The target is a bacterial winged helix-turn-helix transcriptional regulator.

Target sequence: MTDPLSMKFAALADPTRRAMLARLALGELTLADLARPLQMTVPAVAKHLAVLERAGFVTRSQPIKSIARPAKLQASEFAEVTDWIEKCRVHWEGSFDRLAAYLETPEAQASKDA

Starting minibinder: SDSDLIPVSDETVEAVRRILLANDEEDEVNRLVVRALRDPGMAEKFRRSVSRIVKAGREGDAARVLQLRDEVFPDLMAYMIRHLFANQ

The predicted pose of the binder on its target:
């Protein structure tokens, strides 16, 4: 079973889905709205949208509120992705600080790969 | 960009790897780094980075060492996103 973070990364690993998210950042859109600029069929866009919805990045209006069921971006759901990337970056910087300190030691300065 | 390269032994590359991992291969991020370095292309990029970092460190070029730190992380992150998550 795929964990939620892996599902989010997989959802973002497609240029079509990223283009859809960029447009949804500007407001709610229907499947027809999304399909036209991408030169895609509505069923094809619906498959991509379902992936984004399962990952939590998008919700759709209920049919009772709008027959067109426009899609809406859930911007807060990106925090898990950005927080993980930031954790990795901080970890890397700490690791590299240890390396930089080692390279200034007499032991590292005396080692001469030719 | 090859102008910054010096020869480095396999032993030096391994010593750098152990320092970066702080001998804690149980750490989540460290496990991902180890997995990435099993890829021959990433391993070669790492060796080239080690060469540049060692040279900059010997020359006392602290600004260059920080620049090299910031250049390595995007390659590692791109590998992790591309190969470890995107195929699901």
């Amino acid at each position: 079973m795929t964990d939620p973070l892996s599902m989010k990364f997989a959802a973002l690993a497609d240029p079509t889905r990223r283009a859809m998210l960029a447009r949804l950042a500007l407001g709610e859109l229907t499947l027809a709205d999304l399909a036209r600029p991408l030169q895609m069929t509505v069923p094809a866009v619906a498959k991509h949208l379902a992936v984004l919805e399962r990952a939590g990045f998008v919700t759709r209006s209920q049919p009772i509120k709008s027959i067109a069921r426009p899609a809406k971006l859930q911007a807060s759901e990106f925090a898990e992705v950005t927080d993980w990337i930031e954790k990795c970056r901080v970890h890397w910087e700490g690791s590299f600080d240890r390396l930089a300190a080692y390279l200034e030691t007499p032991e590292a300065q005396a080692s001469k790969d030719a | 960009s090859d102008s910054d390269l010096i020869p480095v032994s396999d032993e030096t590359v391994e010593a750098v790897r152990r320092i970066l991992l702080a001998n804690d291969e149980e750490d989540e991020v460290n496990r991902l780094v180890v997995r990435a370095l099993r890829d021959p292309g990433m391993a070669e990029k790492f060796r080239r980075s080690v060469s540049r970092i060692v040279k900059a460190g010997r020359e006392g070029d602290a600004a260059r060492v920080l620049q090299l730190r910031d250049e390595v992380f995007p390659d590692l992150m791109a590998y992790m996103i591309r190969h470890l998550f995107a195929n699901q």

All structures and effects on binding are computed from a model's assessment of the interface, not measured.

The binder's loop residue D27 rests against target H91. Is D27H predicted to be a gain-of-affinity mutation?

Result: No, predicted affinity is essentially unchanged. Histidine leans on H91 much as aspartate does, and the starting design remains the running best.

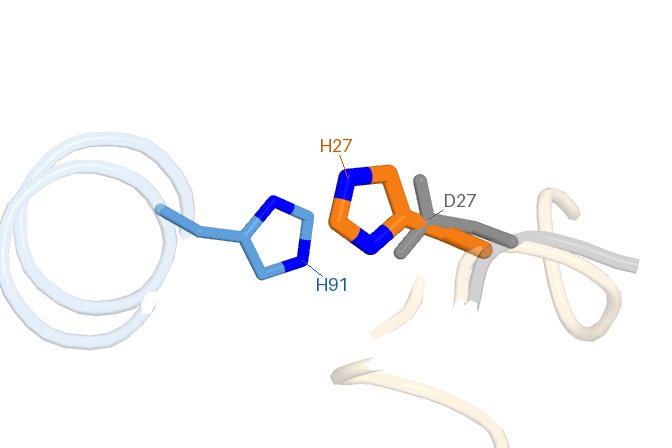
D27H beside target H91, with the old side chain gray, the new one orange and the target blue. Each close-up shows one of several predicted models, with close polar atoms joined by dashes; the text follows the consensus of the predictions, so the two can differ.

In binder helix 4, M77 lies against target W84 and C88. Would M77I be a step backward in the model?

Result: No, more like standing still, and it is not kept. Isoleucine reaches the same two residues, suggesting that either hydrophobic side chain can serve.

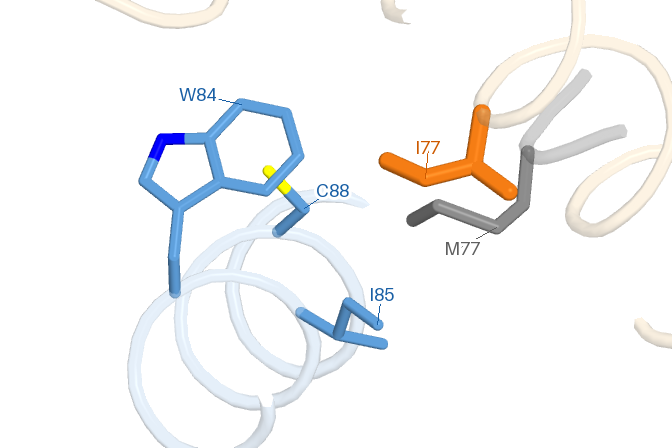
M77I with target W84, I85 and C88.

Binder I19 touches target R98, L99 and Y102, binder R58 hydrogen-bonds to the backbone of target S111, and binder R69 contacts target W92, E93 and F96. Does combining I19L, R58Q and R69E help or hurt?

Result: It hurts predicted binding and is set aside. The variant cannot be placed reliably, so no contacts explain the loss. One possibility is that binder E69 repels target E93.

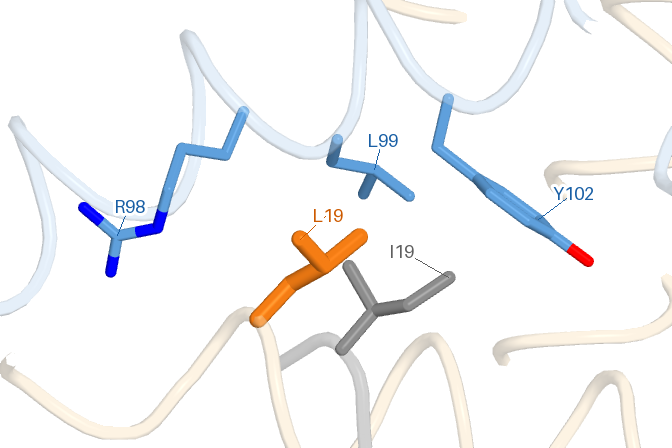
I19L with target R98, L99 and Y102.

A15, in binder helix 1, has no consistent partner on the target. Does A15R bring a gain in computed affinity?

Result: Yes, computed affinity improves, and this variant becomes the running best. Arginine lies along target Y102 and forms a salt bridge with target E107. Its length and positive charge probably supply contacts beyond alanine's reach.

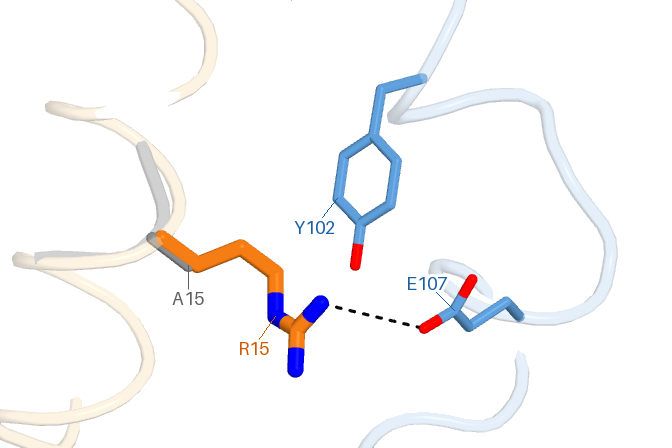
A15R with target Y102 and E107.

R82, in binder helix 4, makes no lasting target contact. Would R82D set this binder back?

Result: No, predicted binding stays about level, and the mutation is not adopted. Aspartate finds no partner either. Elsewhere, binder A22 meets target R98, while binder M80 leaves target W84.

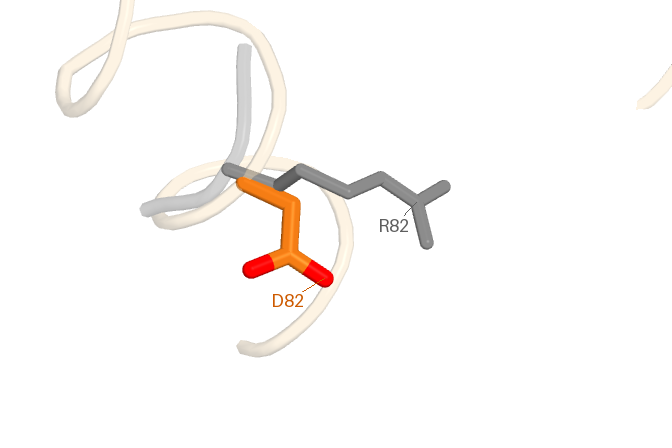
R82D, with no target residue near enough to draw.

Binder N30 and Q88 hydrogen-bond to target H91 and S6, respectively, and binder L68 grazes target F96. Do N30S, L68K and Q88M together help or hurt?

Result: They hurt predicted binding badly and are dropped. The model finds no dependable binding arrangement. Lost hydrogen bonds or a charge beside target F96 could be responsible, but no single mutation can be blamed.

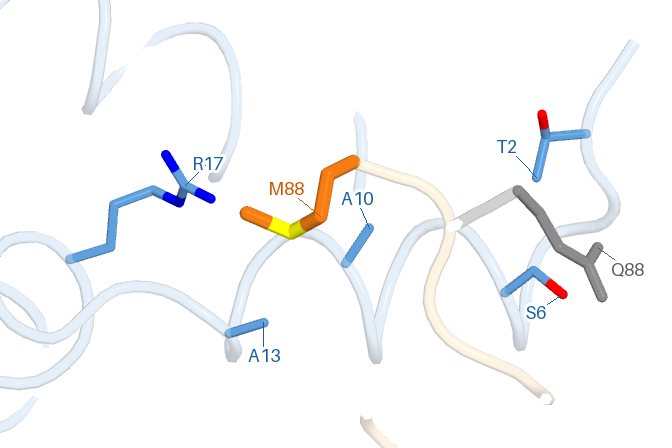
Q88M overlaid on the earlier design's pose, with target T2, S6, A10, A13 and R17.

Binder D27 now only brushes target H91, V29 in binder helix 2 touches target C88 and H91, and P74 in binder helix 4 has no regular partner. Do D27H, V29F and P74D raise predicted affinity?

Result: Yes, predicted affinity rises, and all three join the running best. Binder H27 hydrogen-bonds to target H91, binder F29 adds target W92 to the contacts valine makes, and binder D74 forms a salt bridge with target R89. Binder E28 trades its bridge to target K87 for contact with target W84. Aromatic packing and charge pairing plausibly contribute, but the credit cannot be divided, and D27H alone was neutral earlier.

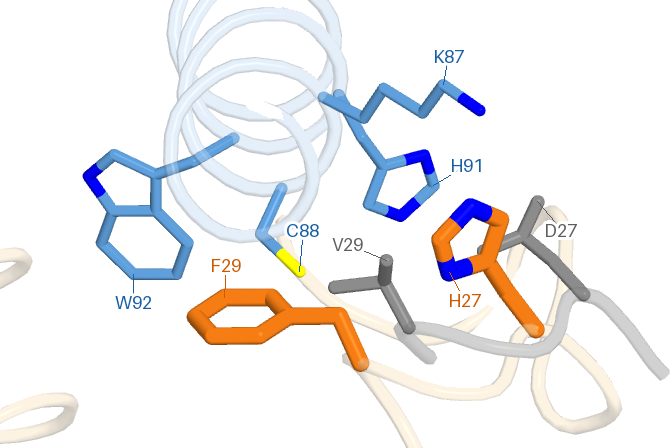
V29F and D27H with target K87, C88, H91 and W92.

Binder L21 skims target R98, binder R69 contacts target W92 and F96 and pairs with target E93, and binder L76 sits against target W92. Would L21W, R69M and L76W be a step backward?

Result: Yes, modelled binding worsens, and the running best stands. Binder W21 reaches target W92, but binder W76 loses touch with it. Methionine meets target S95, F96 and L99 without the salt bridge, and binder S9 and T12 lose their hydrogen bonds to target D113. These losses may outweigh the new packing.

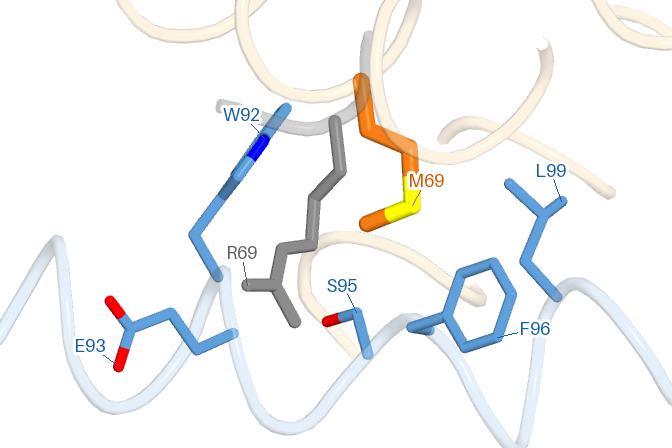
R69M with target W92, E93, S95, F96 and L99.

Binder R82 still lacks a partner, but the running best now carries D27H, V29F and P74D. Does R82D help or hurt here?

Result: It helps predicted binding and is carried forward. This time aspartate forms a salt bridge with target R18. The intervening mutations may position helix 4 to allow the pairing, so a mutation's value can depend on its background.

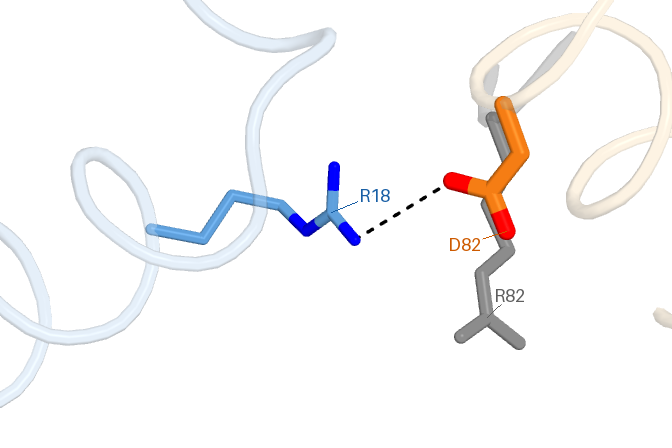
R82D with target R18.

Binder H27 and N30 both hydrogen-bond to target H91, while binder D74 pairs with target R89. Is the combination of H27Q, N30T and D74Q a gain for affinity?

Result: No, it reduces predicted affinity and is discarded. Threonine keeps a hydrogen bond to target H91, but binder Q27 merely touches that ring. Binder Q74 has no partner, and the bridge from binder D82 to target R18 also disappears. Losing these polar links together likely explains the decline.

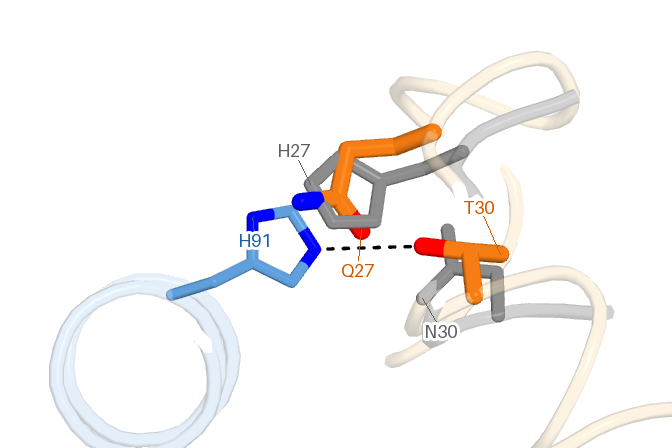
H27Q and N30T with target H91.

Binder N23, in a loop, and S49, in helix 3, have no stable target contacts, while binder M77 touches target W84, I85 and C88. Would N23D, S49Y and M77I lose ground?

Result: No, computed binding holds roughly steady, and none is kept. Aspartate grazes target R98, tyrosine finds no partner, and isoleucine only brushes target W84. Methionine's fuller packing seems dispensable here.

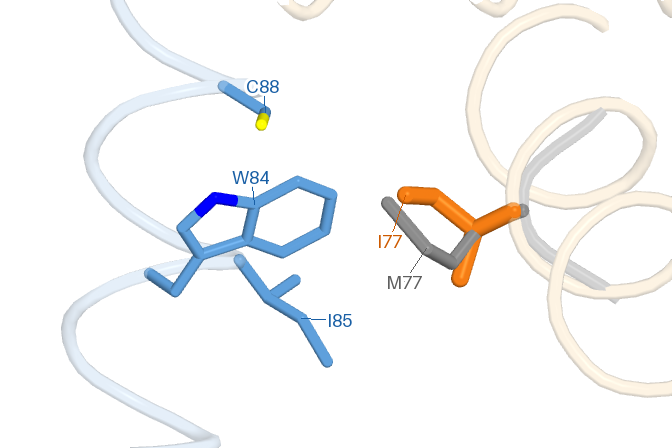
M77I with target W84, I85 and C88.

F73, in binder helix 4, nestles among target I85, C88, R89 and W92. Does F73S help or hurt?

Result: It hurts predicted binding severely and is rejected. Of those four contacts, serine retains only W92. A small polar side chain presumably leaves unfilled the space that the ring occupies.

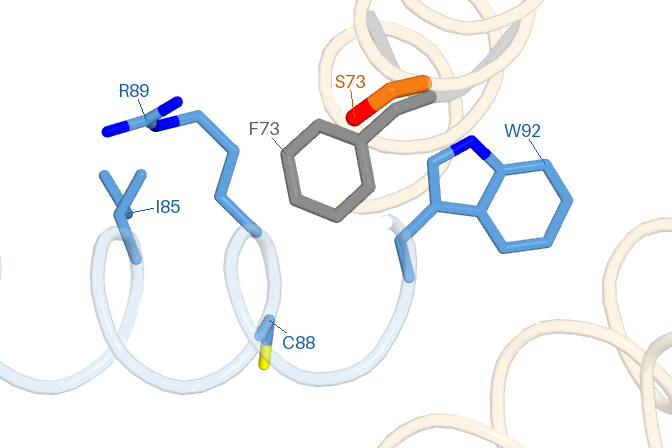
F73S with target I85, C88, R89 and W92.

I81, in binder helix 4, lightly touches target L12, A13 and R18. Is I81M a gain-of-affinity mutation?

Result: No, expected affinity is about the same, so isoleucine stays. Methionine settles against target F9 and L12, but closer hydrophobic contact here apparently adds little.

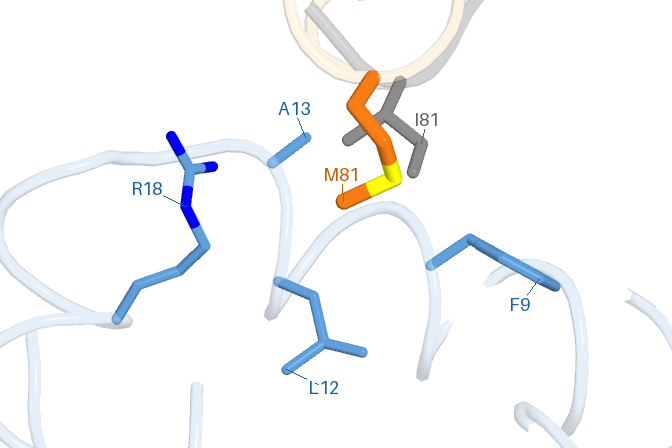
I81M with target F9, L12, A13 and R18.

V54, in binder helix 3, grazes target L103. In binder helix 4, M80 now has no regular partner and V72 lies against target W92. Would V54K, V72T and M80I be a step backward?

Result: Yes, predicted binding worsens sharply, and all are dropped. The binder shifts, with lysine just reaching target E104 and Q109 and the other two new residues making no steady contact. Binder S9 and T12 lose their hydrogen bonds to target D113. Making two hydrophobic positions polar may unseat the binder, though the effects are not separated.

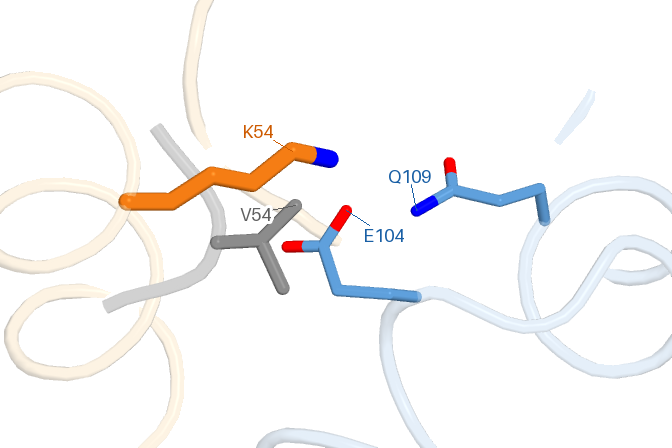
V54K with target E104 and Q109, the old binder overlaid on the new pose.

Binder A22 brushes target R98, binder V65 rests on target F96, and binder M77 meets target W84, I85 and C88. Do A22G, V65L and M77I help or hurt?

Result: Neither, by prediction, so the running best is unchanged. Glycine still grazes target R98, leucine keeps target F96, and isoleucine skims target W84. These modest swaps probably preserve the packing that matters.

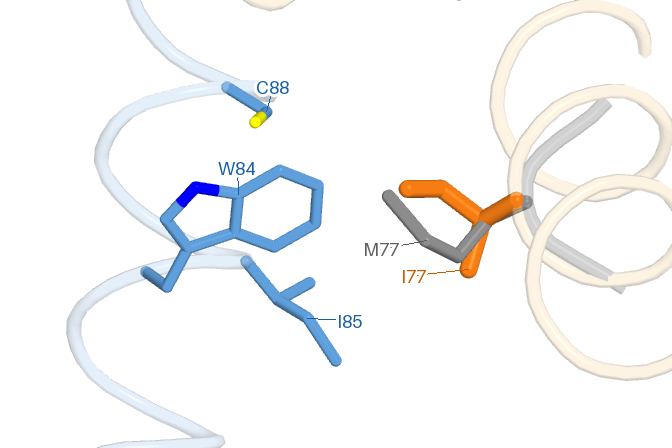
M77I with target W84, I85 and C88.

The ring of binder F73 contacts target I85, C88, R89 and W92. Does F73I bring a gain in affinity?

Result: No, modelled affinity falls, and phenylalanine stays. Isoleucine keeps target R89 and W92 but exchanges I85 and C88 for E93 and F96, while binder L20 and F29 both lose target W92. The penalty is smaller than with serine, suggesting that hydrophobicity helps but cannot replace the ring's size and shape.

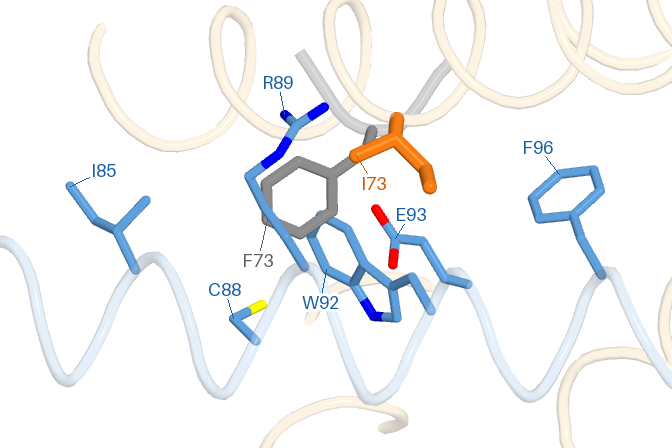
F73I with target I85, C88, R89, W92, E93 and F96.

L21, in binder helix 1, makes only glancing contact with target R98. Would L21S be a setback?

Result: No, predicted binding hardly moves, and the mutation is not retained. Serine has no steady partner, and binder L20 loses its backbone hydrogen bond to target R98. The leucine at position 21 appears to contribute little.

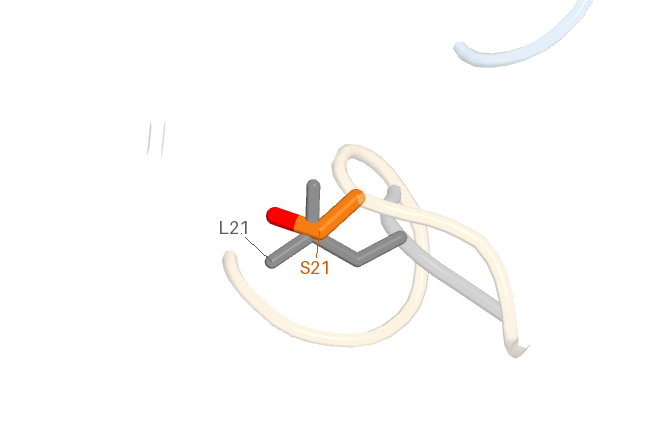
L21S, with no target residue near enough to draw.

In the binder's loops, N23 has no partner and S9 hydrogen-bonds to target D113, while binder F73 sits among target I85, C88, R89 and W92. Do S9Y, N23W and F73I help or hurt?

Result: They hurt predicted binding greatly and are not kept. Tryptophan reaches target H91 and R98, but tyrosine has no partner, binder T12 loses its bond to target D113, and isoleucine again leaves target I85 and C88. The drop exceeds that of F73I alone, so one or both loop mutations probably add harm.

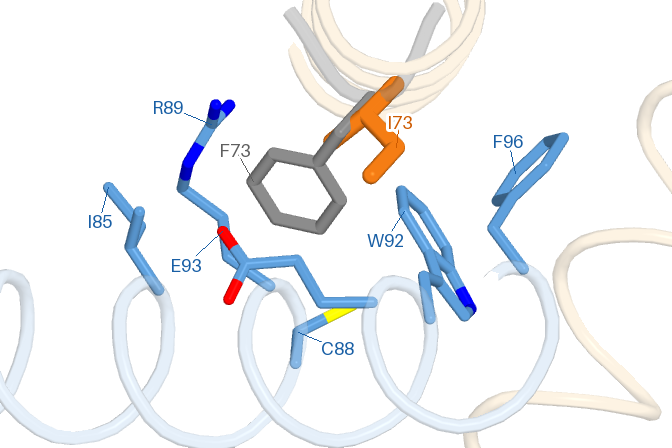
F73I with target I85, C88, R89, W92, E93 and F96.

The overall best design carries A15R, D27H, V29F, P74D and R82D, and is predicted to bind far better than the start.

Final sequence: SDSDLIPVSDETVERVRRILLANDEEHEFNRLVVRALRDPGMAEKFRRSVSRIVKAGREGDAARVLQLRDEVFDDLMAYMIDHLFANQ

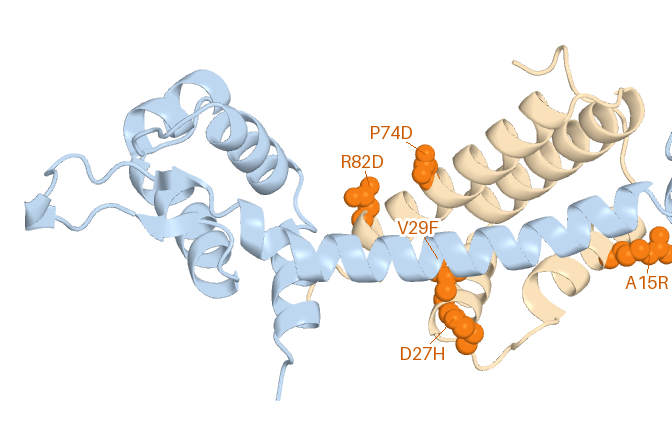
The final complex, with the target pale blue, the binder pale orange and side chains that differ from the start as orange spheres.

The predictions favor a hydrophobic binder face covering target W84, C88, W92, F96 and L99. Phenylalanine at binder position 73 is the clearest preference. Binder I19, L20, F29, V72 and L76 add to this face, though their individual contributions are not isolated, and binder positions 65, 77 and 81 tolerate the similar hydrophobic residues tried.

Around that core, the predictions favor matched charges and hydrogen bonds. Binder R15 near target Y102 and E107, and binder D82 opposite target R18, each help as single mutations, the latter only in the later background. Evidence from combined mutations supports binder D74 against target R89, binder R69 against target E93, binder H27 and N30 at target H91, and binder S9 and T12 at target D113. The predictions disfavor shrinking binder F73, along with combinations that strip these polar links or put polar side chains on the hydrophobic face.